Mutating a nanobody against a YCII-related domain

The surface this nanobody covers is a helical stretch and the neighbouring beta strand of a bacterial YCII-related domain-containing protein, with both greasy and polar side chains on offer. All structures and outcomes here are computed from models of the interface, not measured.

Target sequence: MHYVIYAYDHANALDRRMAARPAHIDYVGQLKAAGKFLLGGALLDPAGNMIGSMLILNLETEDELTTYLHTDPYIVQGVWDTIDIKPFRQANV

Starting nanobody: QVQLQESGGGLVQAGGSLRLSCAVSGSIFNFNFMDWYRQAPGKQRELVASLSSSGSTKYADSVKGRFTITRDNAKNTVYLQMNSLKPEDTAVYYCHALRLVRSPSGLAGIYWGQGTQVTVSS

A model of the two together, with the target as the first chain:
């Protein structure tokens, strides 16, 4: 099952985001190597500052989603304030 | 507005027990996960215990057999019973809740409490 994730940072989370980012990138790299990550990156304001994240994950079970939600450094270190997760079907184009 | 309020922290001697409480207000009690994290000085925040809406639990290896997470739905409260405490359990303990259901007027969210200090003296 594919999932699209929109996450927005806490208002003053930039320092926490920068501190957690090396671990987040490493973790997402592990997901990619396992075929569990399709696309992702930072959401930006008009000035180019990071204000959140968008990811598309490929997870087979609810247990895998649960593991993700307890492991992603941006969740664990309190970078993200809100998360919106939807099941997602990629269009064939 | 959703608020998580921790209580029950304090100073305790090694081998002792504490029970932490996390009261949830400002929302219906439909979180997918209610969790306890801790952060010792100079360390990364770590998951201590997790309780899913279905009742499944998960514990860090360092606390298995000593800590128990439970929930009282009538009181909208999550507990962490901590037994056989060790100096290495000294940390700020945070309540955490995750809700994935989105409404037209609301957001799915990650919610943190303010933290409560637990200090275990030798």
């Amino acid at each position: 099952m594919h999932y699209v994730i929109y996450a927005y940072d806490h208002a003053n989370a930039l320092d926490r985001r920068m501190a957690a980012r090396p671990a987040h990138i490493d973790y997402v790299g592990q997901l990619k190597a396992a075929g569990k990550f399709l696309l992702g990156g930072a959401l930006l304001d008009p000035a180019g500052n990071m204000i959140g994240s968008m990811l598309i994950l490929n997870l087979e079970t609810e247990d895998e989603l649960t593991t993700y939600l307890h492991t992603d450094p941006y969740i664990v270190q309190g970078v993200w304030d809100t998360i919106d997760i939807k099941p997602f079907r990629q269009a064939n184009v | 507005q959703v608020q998580l309020q921790e209580s029950g922290g304090g100073l305790v001697q090694a081998g002792g027990s504490l029970r932490l409480s996390c009261a949830v207000s400002g929302s219906i009690f439909n979180f997918n996960f209610m969790d306890w994290y801790r952060q010792a000085p100079g360390k990364q925040r770590e998951l201590v215990a997790s309780l899913s809406s279905s009742g499944s639990t998960k514990y860090a290896d360092s606390v298995k057999g000593r800590f128990t997470i439970t929930r009282d739905n009538a009181k909208n409260t999550v507990y962490l019973q901590m037994n056989s405490l060790k100096p290495e359990d000294t940390a700020v303990y945070y309540c955490h809740a995750l809700r994935l259901v989105r409404s037209p007027s609301g957001l799915a969210g990650i919610y943190w409490g303010q933290g409560t200090q637990v200090t275990v003296s030798s």

Numbering runs sequentially along each chain, with no antibody scheme. Mutations are always in the nanobody, and each trial is compared with the parent, meaning the best design so far.

1. The first mutations are F33S in CDR1 and I110W in CDR3. The starting nanobody cannot be placed reliably on the target, so neither old residue has known partners. With both in place, predicted binding falls. The variant cannot be placed either, leaving no contacts to explain the drop.

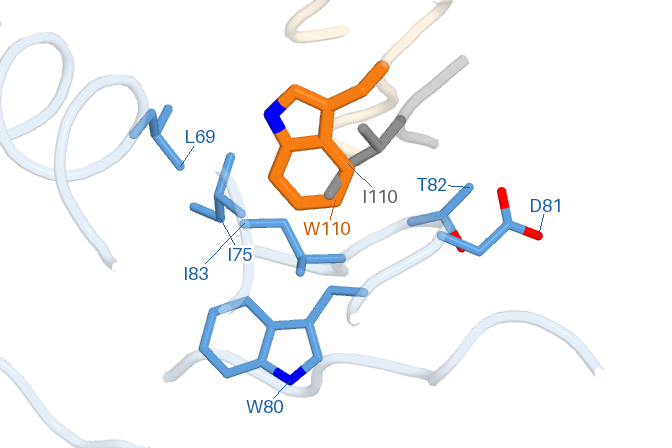
I110W near target I75, W80 and I83, with the old side chain gray, the new one orange and target residues blue. The close-ups each come from a single predicted structure, whose polar contacts are dashed; a bond that most other predictions lack is treated as absent in the text.

2. Next, F33E puts a charge in CDR1 and L100F puts a ring in CDR3, again with no known contacts to start from. Modelled binding worsens. The pose remains uncertain, and the two effects cannot be separated.

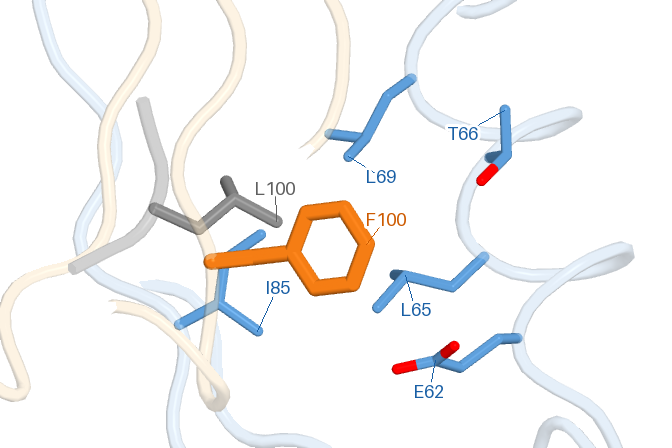
L100F with target E62, L65, L69 and I85.

3. L100M and I110V are conservative changes to the same unplaced CDR3. This variant probably binds about equally, according to the prediction. Both positions stay hydrophobic, but without a dependable pose that says little about their surroundings. The parent stays.

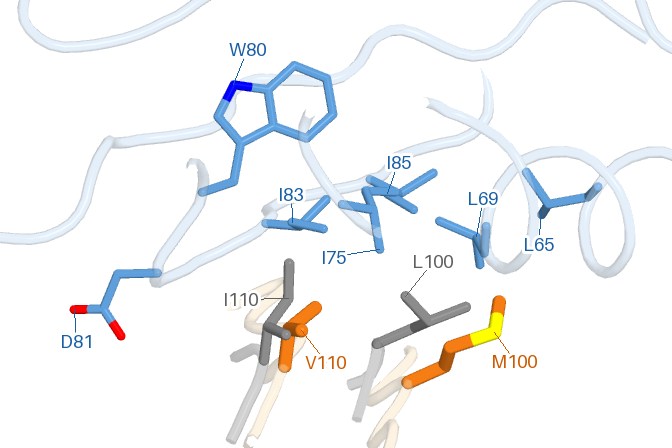
I110V and L100M with target L65, L69, W80 and I83.

4. A108D adds an acid to CDR3 and I110G removes a side chain, at positions whose partners are still unknown. The pair is predicted to make the nanobody bind worse. No trustworthy complex emerges to show why.

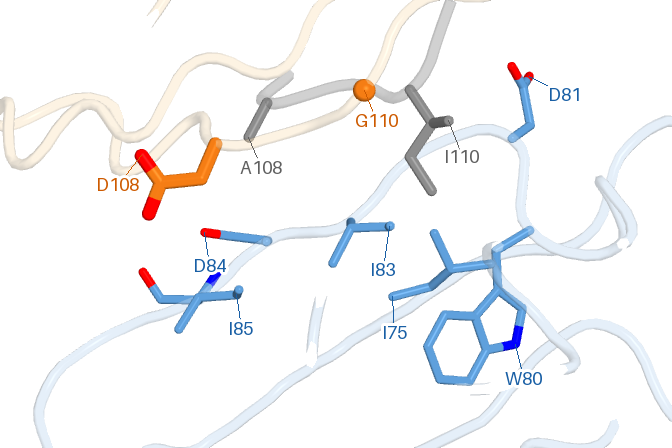
I110G and A108D with target W80, D81, I83 and D84.

5. L100Y and V101S replace two adjacent aliphatic CDR3 residues, neither with assignable contacts. With these in place, predicted binding rises, and this becomes the parent. There is now a credible pose: Y100 hydrogen bonds to target E62 and lies against L65, L69 and I85, while S101 forms a backbone-to-backbone hydrogen bond with I85. Tyrosine plausibly suits a greasy patch with an acid at its rim, though serine may share the credit.

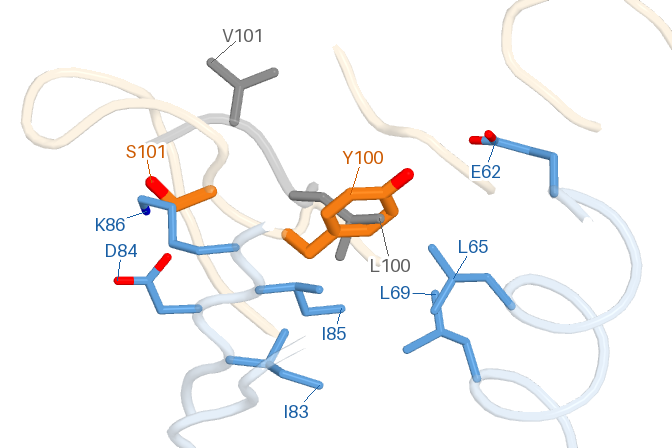
L100Y and V101S with target E62, L65, L69 and I85.

6. Now come F33Y and I110Y. In the parent, F33 rests on target T66, L69 and H70, while I110 sits against W80, D81 and I83 and pairs its backbone with D81. Computed binding worsens sharply, and the pose is no longer reliable. A hydroxyl at 33 or a bulky ring at 110 may fit badly, but either could be responsible.

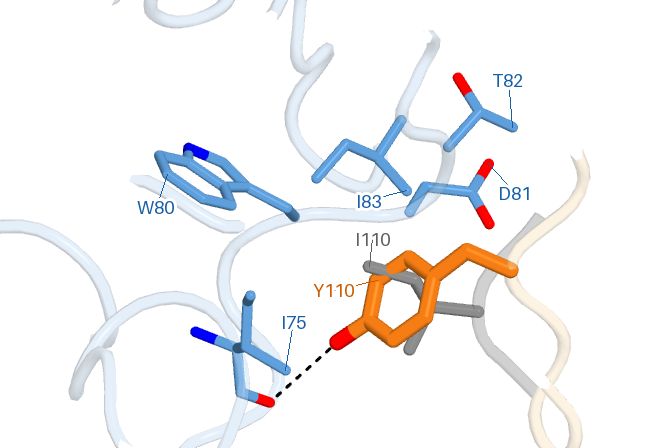
I110Y with target I75, W80, D81 and I83.

7. F33L shrinks the residue covering target T66, L69 and H70, and G109R replaces a glycine that only grazes D81 and T82. The model says this variant probably binds worse. Arginine beside an aspartate sounds reasonable, but the pose becomes uncertain, so there is no evidence that they pair or of which mutation costs more.

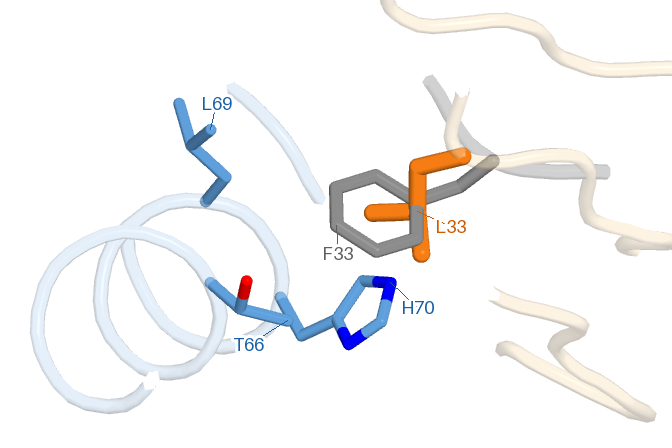
F33L with target T66, L69 and H70.

8. H96N and R102L are both in CDR3, where H96 brushes target I75 and R102 makes a salt bridge with E62. Together they improve predicted binding and are carried forward. N96 has no persistent partner, while L102 nestles against target Y3, I85 and P87. Elsewhere, nanobody R45 gains a backbone hydrogen bond to Q77 and I110 reaches I75. The added hydrophobic contact may outweigh an exposed salt bridge, although N96 could be helping indirectly.

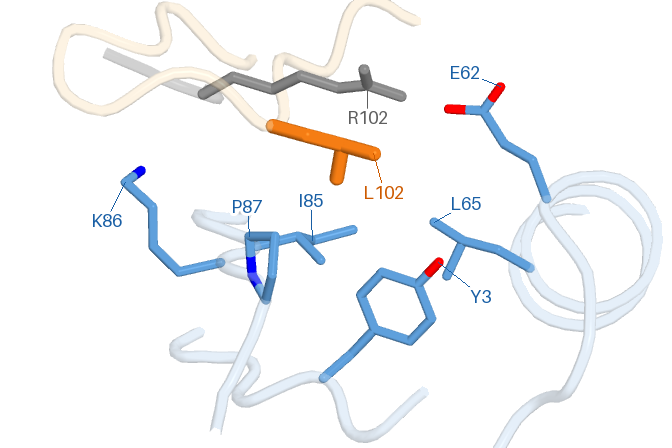
R102L with target Y3, E62, I85 and P87.

9. S101L enlarges a residue in light contact with target I85 and K86. I110K puts a charge where isoleucine meets I75, W80 and I83 and shares a backbone hydrogen bond with D81. With both in place, predicted binding falls steeply and the model loses its hold on the pose. Burying lysine among hydrophobic groups is a likely cost, though leucine is not cleared.

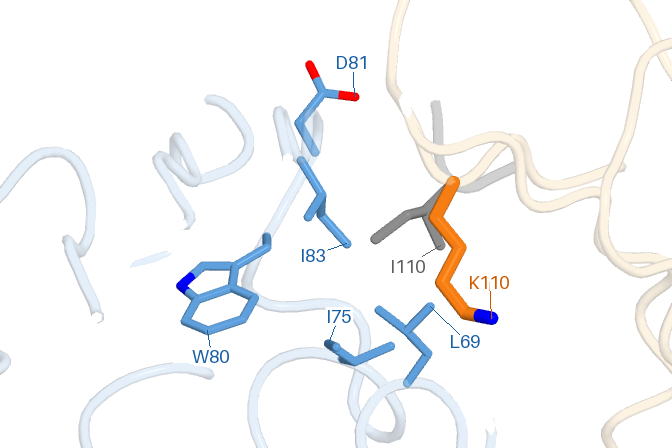
I110K with target I75, W80, D81 and I83.

10. F33K replaces the ring lying on target T66 and H70, and G109D replaces the glycine skimming D81. Modelled binding gets much worse, with no dependable placement. Aspartate could repel D81, and lysine may be a poor substitute for the ring's nonpolar face.

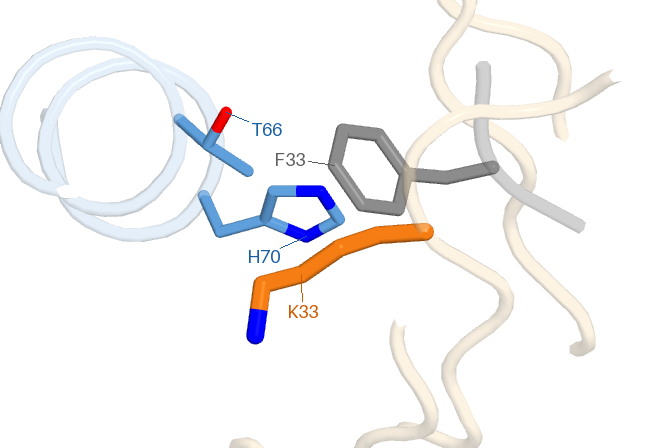
F33K with target T66 and H70.

11. This trial combines F33H, D35L, L98I and G106D. F33 touches target T66 and H70, D35 hydrogen bonds to H70, L98 leans on L69, and G106 has no regular partner. The variant is expected to bind far worse, and its pose is unresolved. Leucine cannot keep the side-chain hydrogen bond to H70, which is one candidate cause among several.

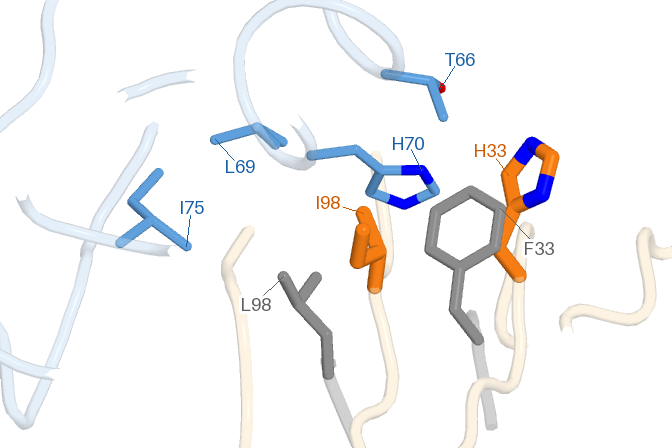
F33H and L98I with target T66, L69, H70 and I75.

12. F33M changes the residue over target T66 and H70, while L102V shortens the one against Y3, I85 and P87. The pair makes the nanobody bind better in the model, so it is the new parent. M33 settles on L69 and H70, V102 only grazes D84 and K86, and nanobody R45 loses its backbone hydrogen bond to Q77. Flexible methionine may fit the helix better than a rigid ring, but the contacts do not clearly explain the gain.

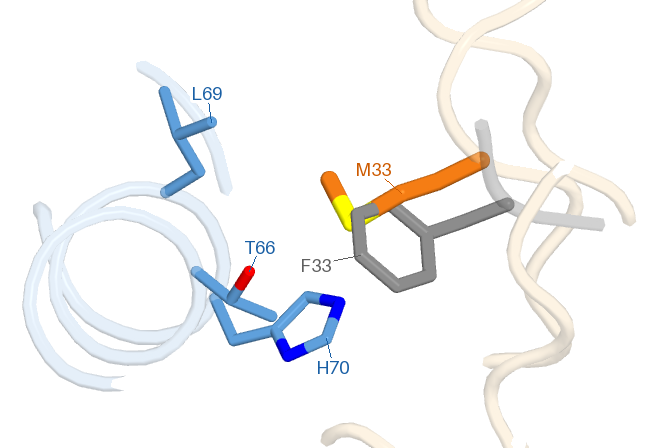
F33M with target T66, L69 and H70.

13. Y100V is paired with G109D. Y100 currently covers target L65, L69 and I85 and bonds to I85 backbone to backbone, while G109 is just within reach of D81 and T82. With these in place, predicted binding falls a long way. The pose shifts: V100 touches only E62 and L65, and D109 finds no lasting partner. Nanobody Q44 and R45 gain contacts with Q77, but M33 loses L69, L47 loses H70 and R45 loses its hydrogen bond to V76. Both G109D variants fare badly, consistent with repulsion from D81, though neither isolates it.

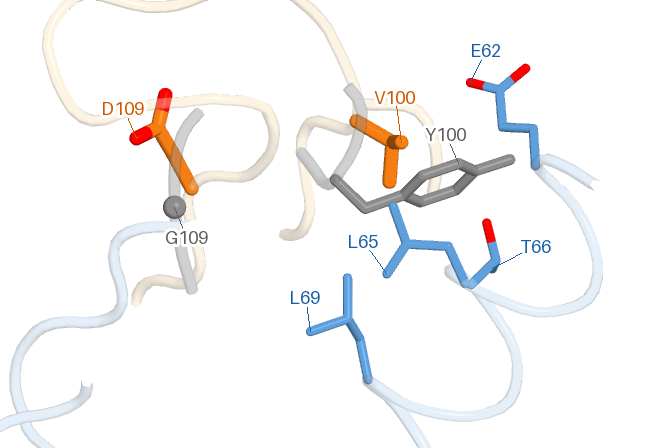
Y100V and G109D, with the old binder laid onto the new pose, beside target E62, L65 and L69.

14. K58N in CDR2 joins R99P, Y100H and G109K. K58 lightly touches target T67 and H70, R99 brushes I83, Y100 holds L65, L69 and I85, and G109 skims D81 and T82. Computed binding improves, and all four are kept. K109 makes a salt bridge with D81 and P99 rests on I83, whereas H100 makes only glancing contacts and N58 none that persist. Nanobody D35, V102 and L107 gain packing against H70, P87 and Y8 respectively, while I110 loses I75. The charge pair and a proline-stiffened loop may offset the lost tyrosine contacts. Arginine at 109 was part of a predicted loss in trial 7, so a positive charge alone is no guarantee.

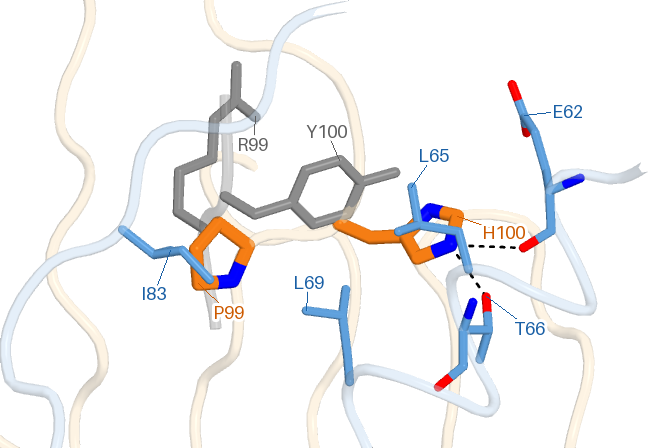
Y100H and R99P, with the old binder laid onto the new pose, beside target E62, L65, L69 and I83.

15. L98M, P99I, V102Y and A108Y all alter CDR3. L98 contacts target L69 and I75, P99 contacts I83, V102 contacts K86 and P87, and A108 pairs its backbone with I83. This variant probably binds far worse, going by the model. The pose moves: M98 keeps only L69, and I99 and Y102 have no stable contacts. Y108 retains the backbone bond and reaches L69 and I85, and nanobody G106 gains a backbone bond with I85, but L107 loses Y8 and I83 and D35 loses its packing against H70. The extra bulk may push the loop out of its earlier fit.

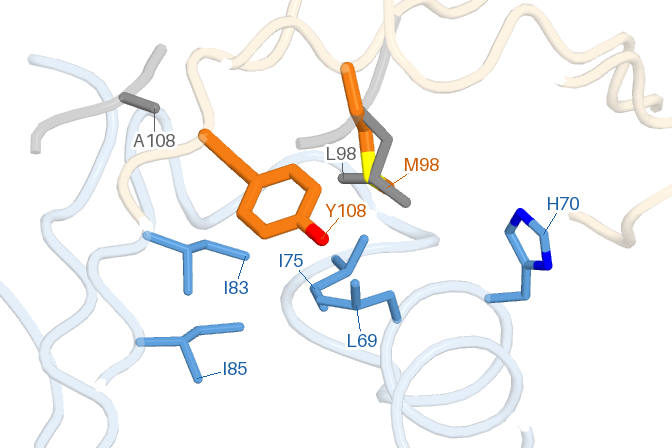
A108Y and L98M with target L69, I75, I83 and I85.

16. A108S and I110P change residues whose backbones hydrogen bond to target I83 and D81 respectively, with I110 also lying against W80 and I83. They make predicted binding much worse, and no reliable pose remains. Proline lacks an amide hydrogen and restricts the backbone, so it may disrupt this strand-like pairing.

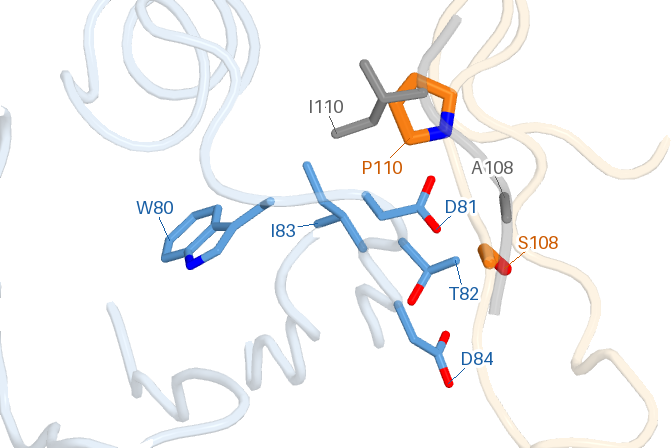
A108S and I110P with target W80, D81, T82 and I83.

17. M33F restores the original ring where methionine touches target T66, L69 and H70, alongside I110P at the residue holding W80, I83 and the D81 backbone. With both in place, predicted binding falls heavily and the placement is again uncertain. Phenylalanine was compatible with a pose in earlier parents, so the proline shared with trial 16 is the stronger suspect.

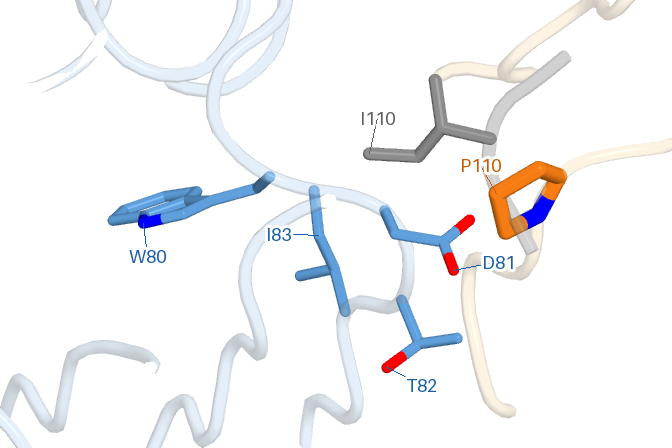
I110P with target W80, D81, T82 and I83.

The best design overall is the one from trial 14, carrying F33M, K58N, H96N, R99P, L100H, V101S, R102V and G109K. It is predicted to bind far better than the start, with moderate confidence in its interface.

Final nanobody: QVQLQESGGGLVQAGGSLRLSCAVSGSIFNFNMMDWYRQAPGKQRELVASLSSSGSTNYADSVKGRFTITRDNAKNTVYLQMNSLKPEDTAVYYCNALPHSVSPSGLAKIYWGQGTQVTVSS

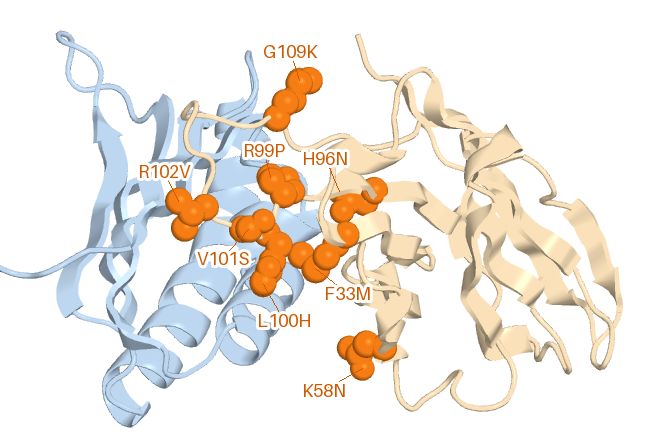
The whole final complex, target in pale blue and nanobody in pale orange, with side chains that differ from the start as orange spheres.

So what does this target want? Along its strand, the predictions favor CDR3 backbone pairing from A108 to target I83 and from I110 to D81, with K109 supplying a salt bridge to D81. Nonpolar side chains cover the surrounding surface: isoleucine at 110 for target W80 and I83, proline at 99 for I83, leucine at 107 for Y8 and I83, and a modest residue such as valine at 102 for K86 and P87.

On the helical side, they favor methionine at 33 and leucine at 98 around target L69, with D35 hydrogen bonding to H70. Position 100 carries tyrosine or histidine in the improved designs, although histidine contributes little direct contact. Unmutated framework residues complete the patch: Y37, R45 and W112 on target V76, L47 on H70, and Q44 hydrogen bonding to Q77.

The predictions argue against an acid at 109, a charge at 33, added bulk at several CDR3 positions at once, and proline, glycine, lysine or an aromatic ring at 110. Since every trial changes several residues, these preferences are inferred from combinations.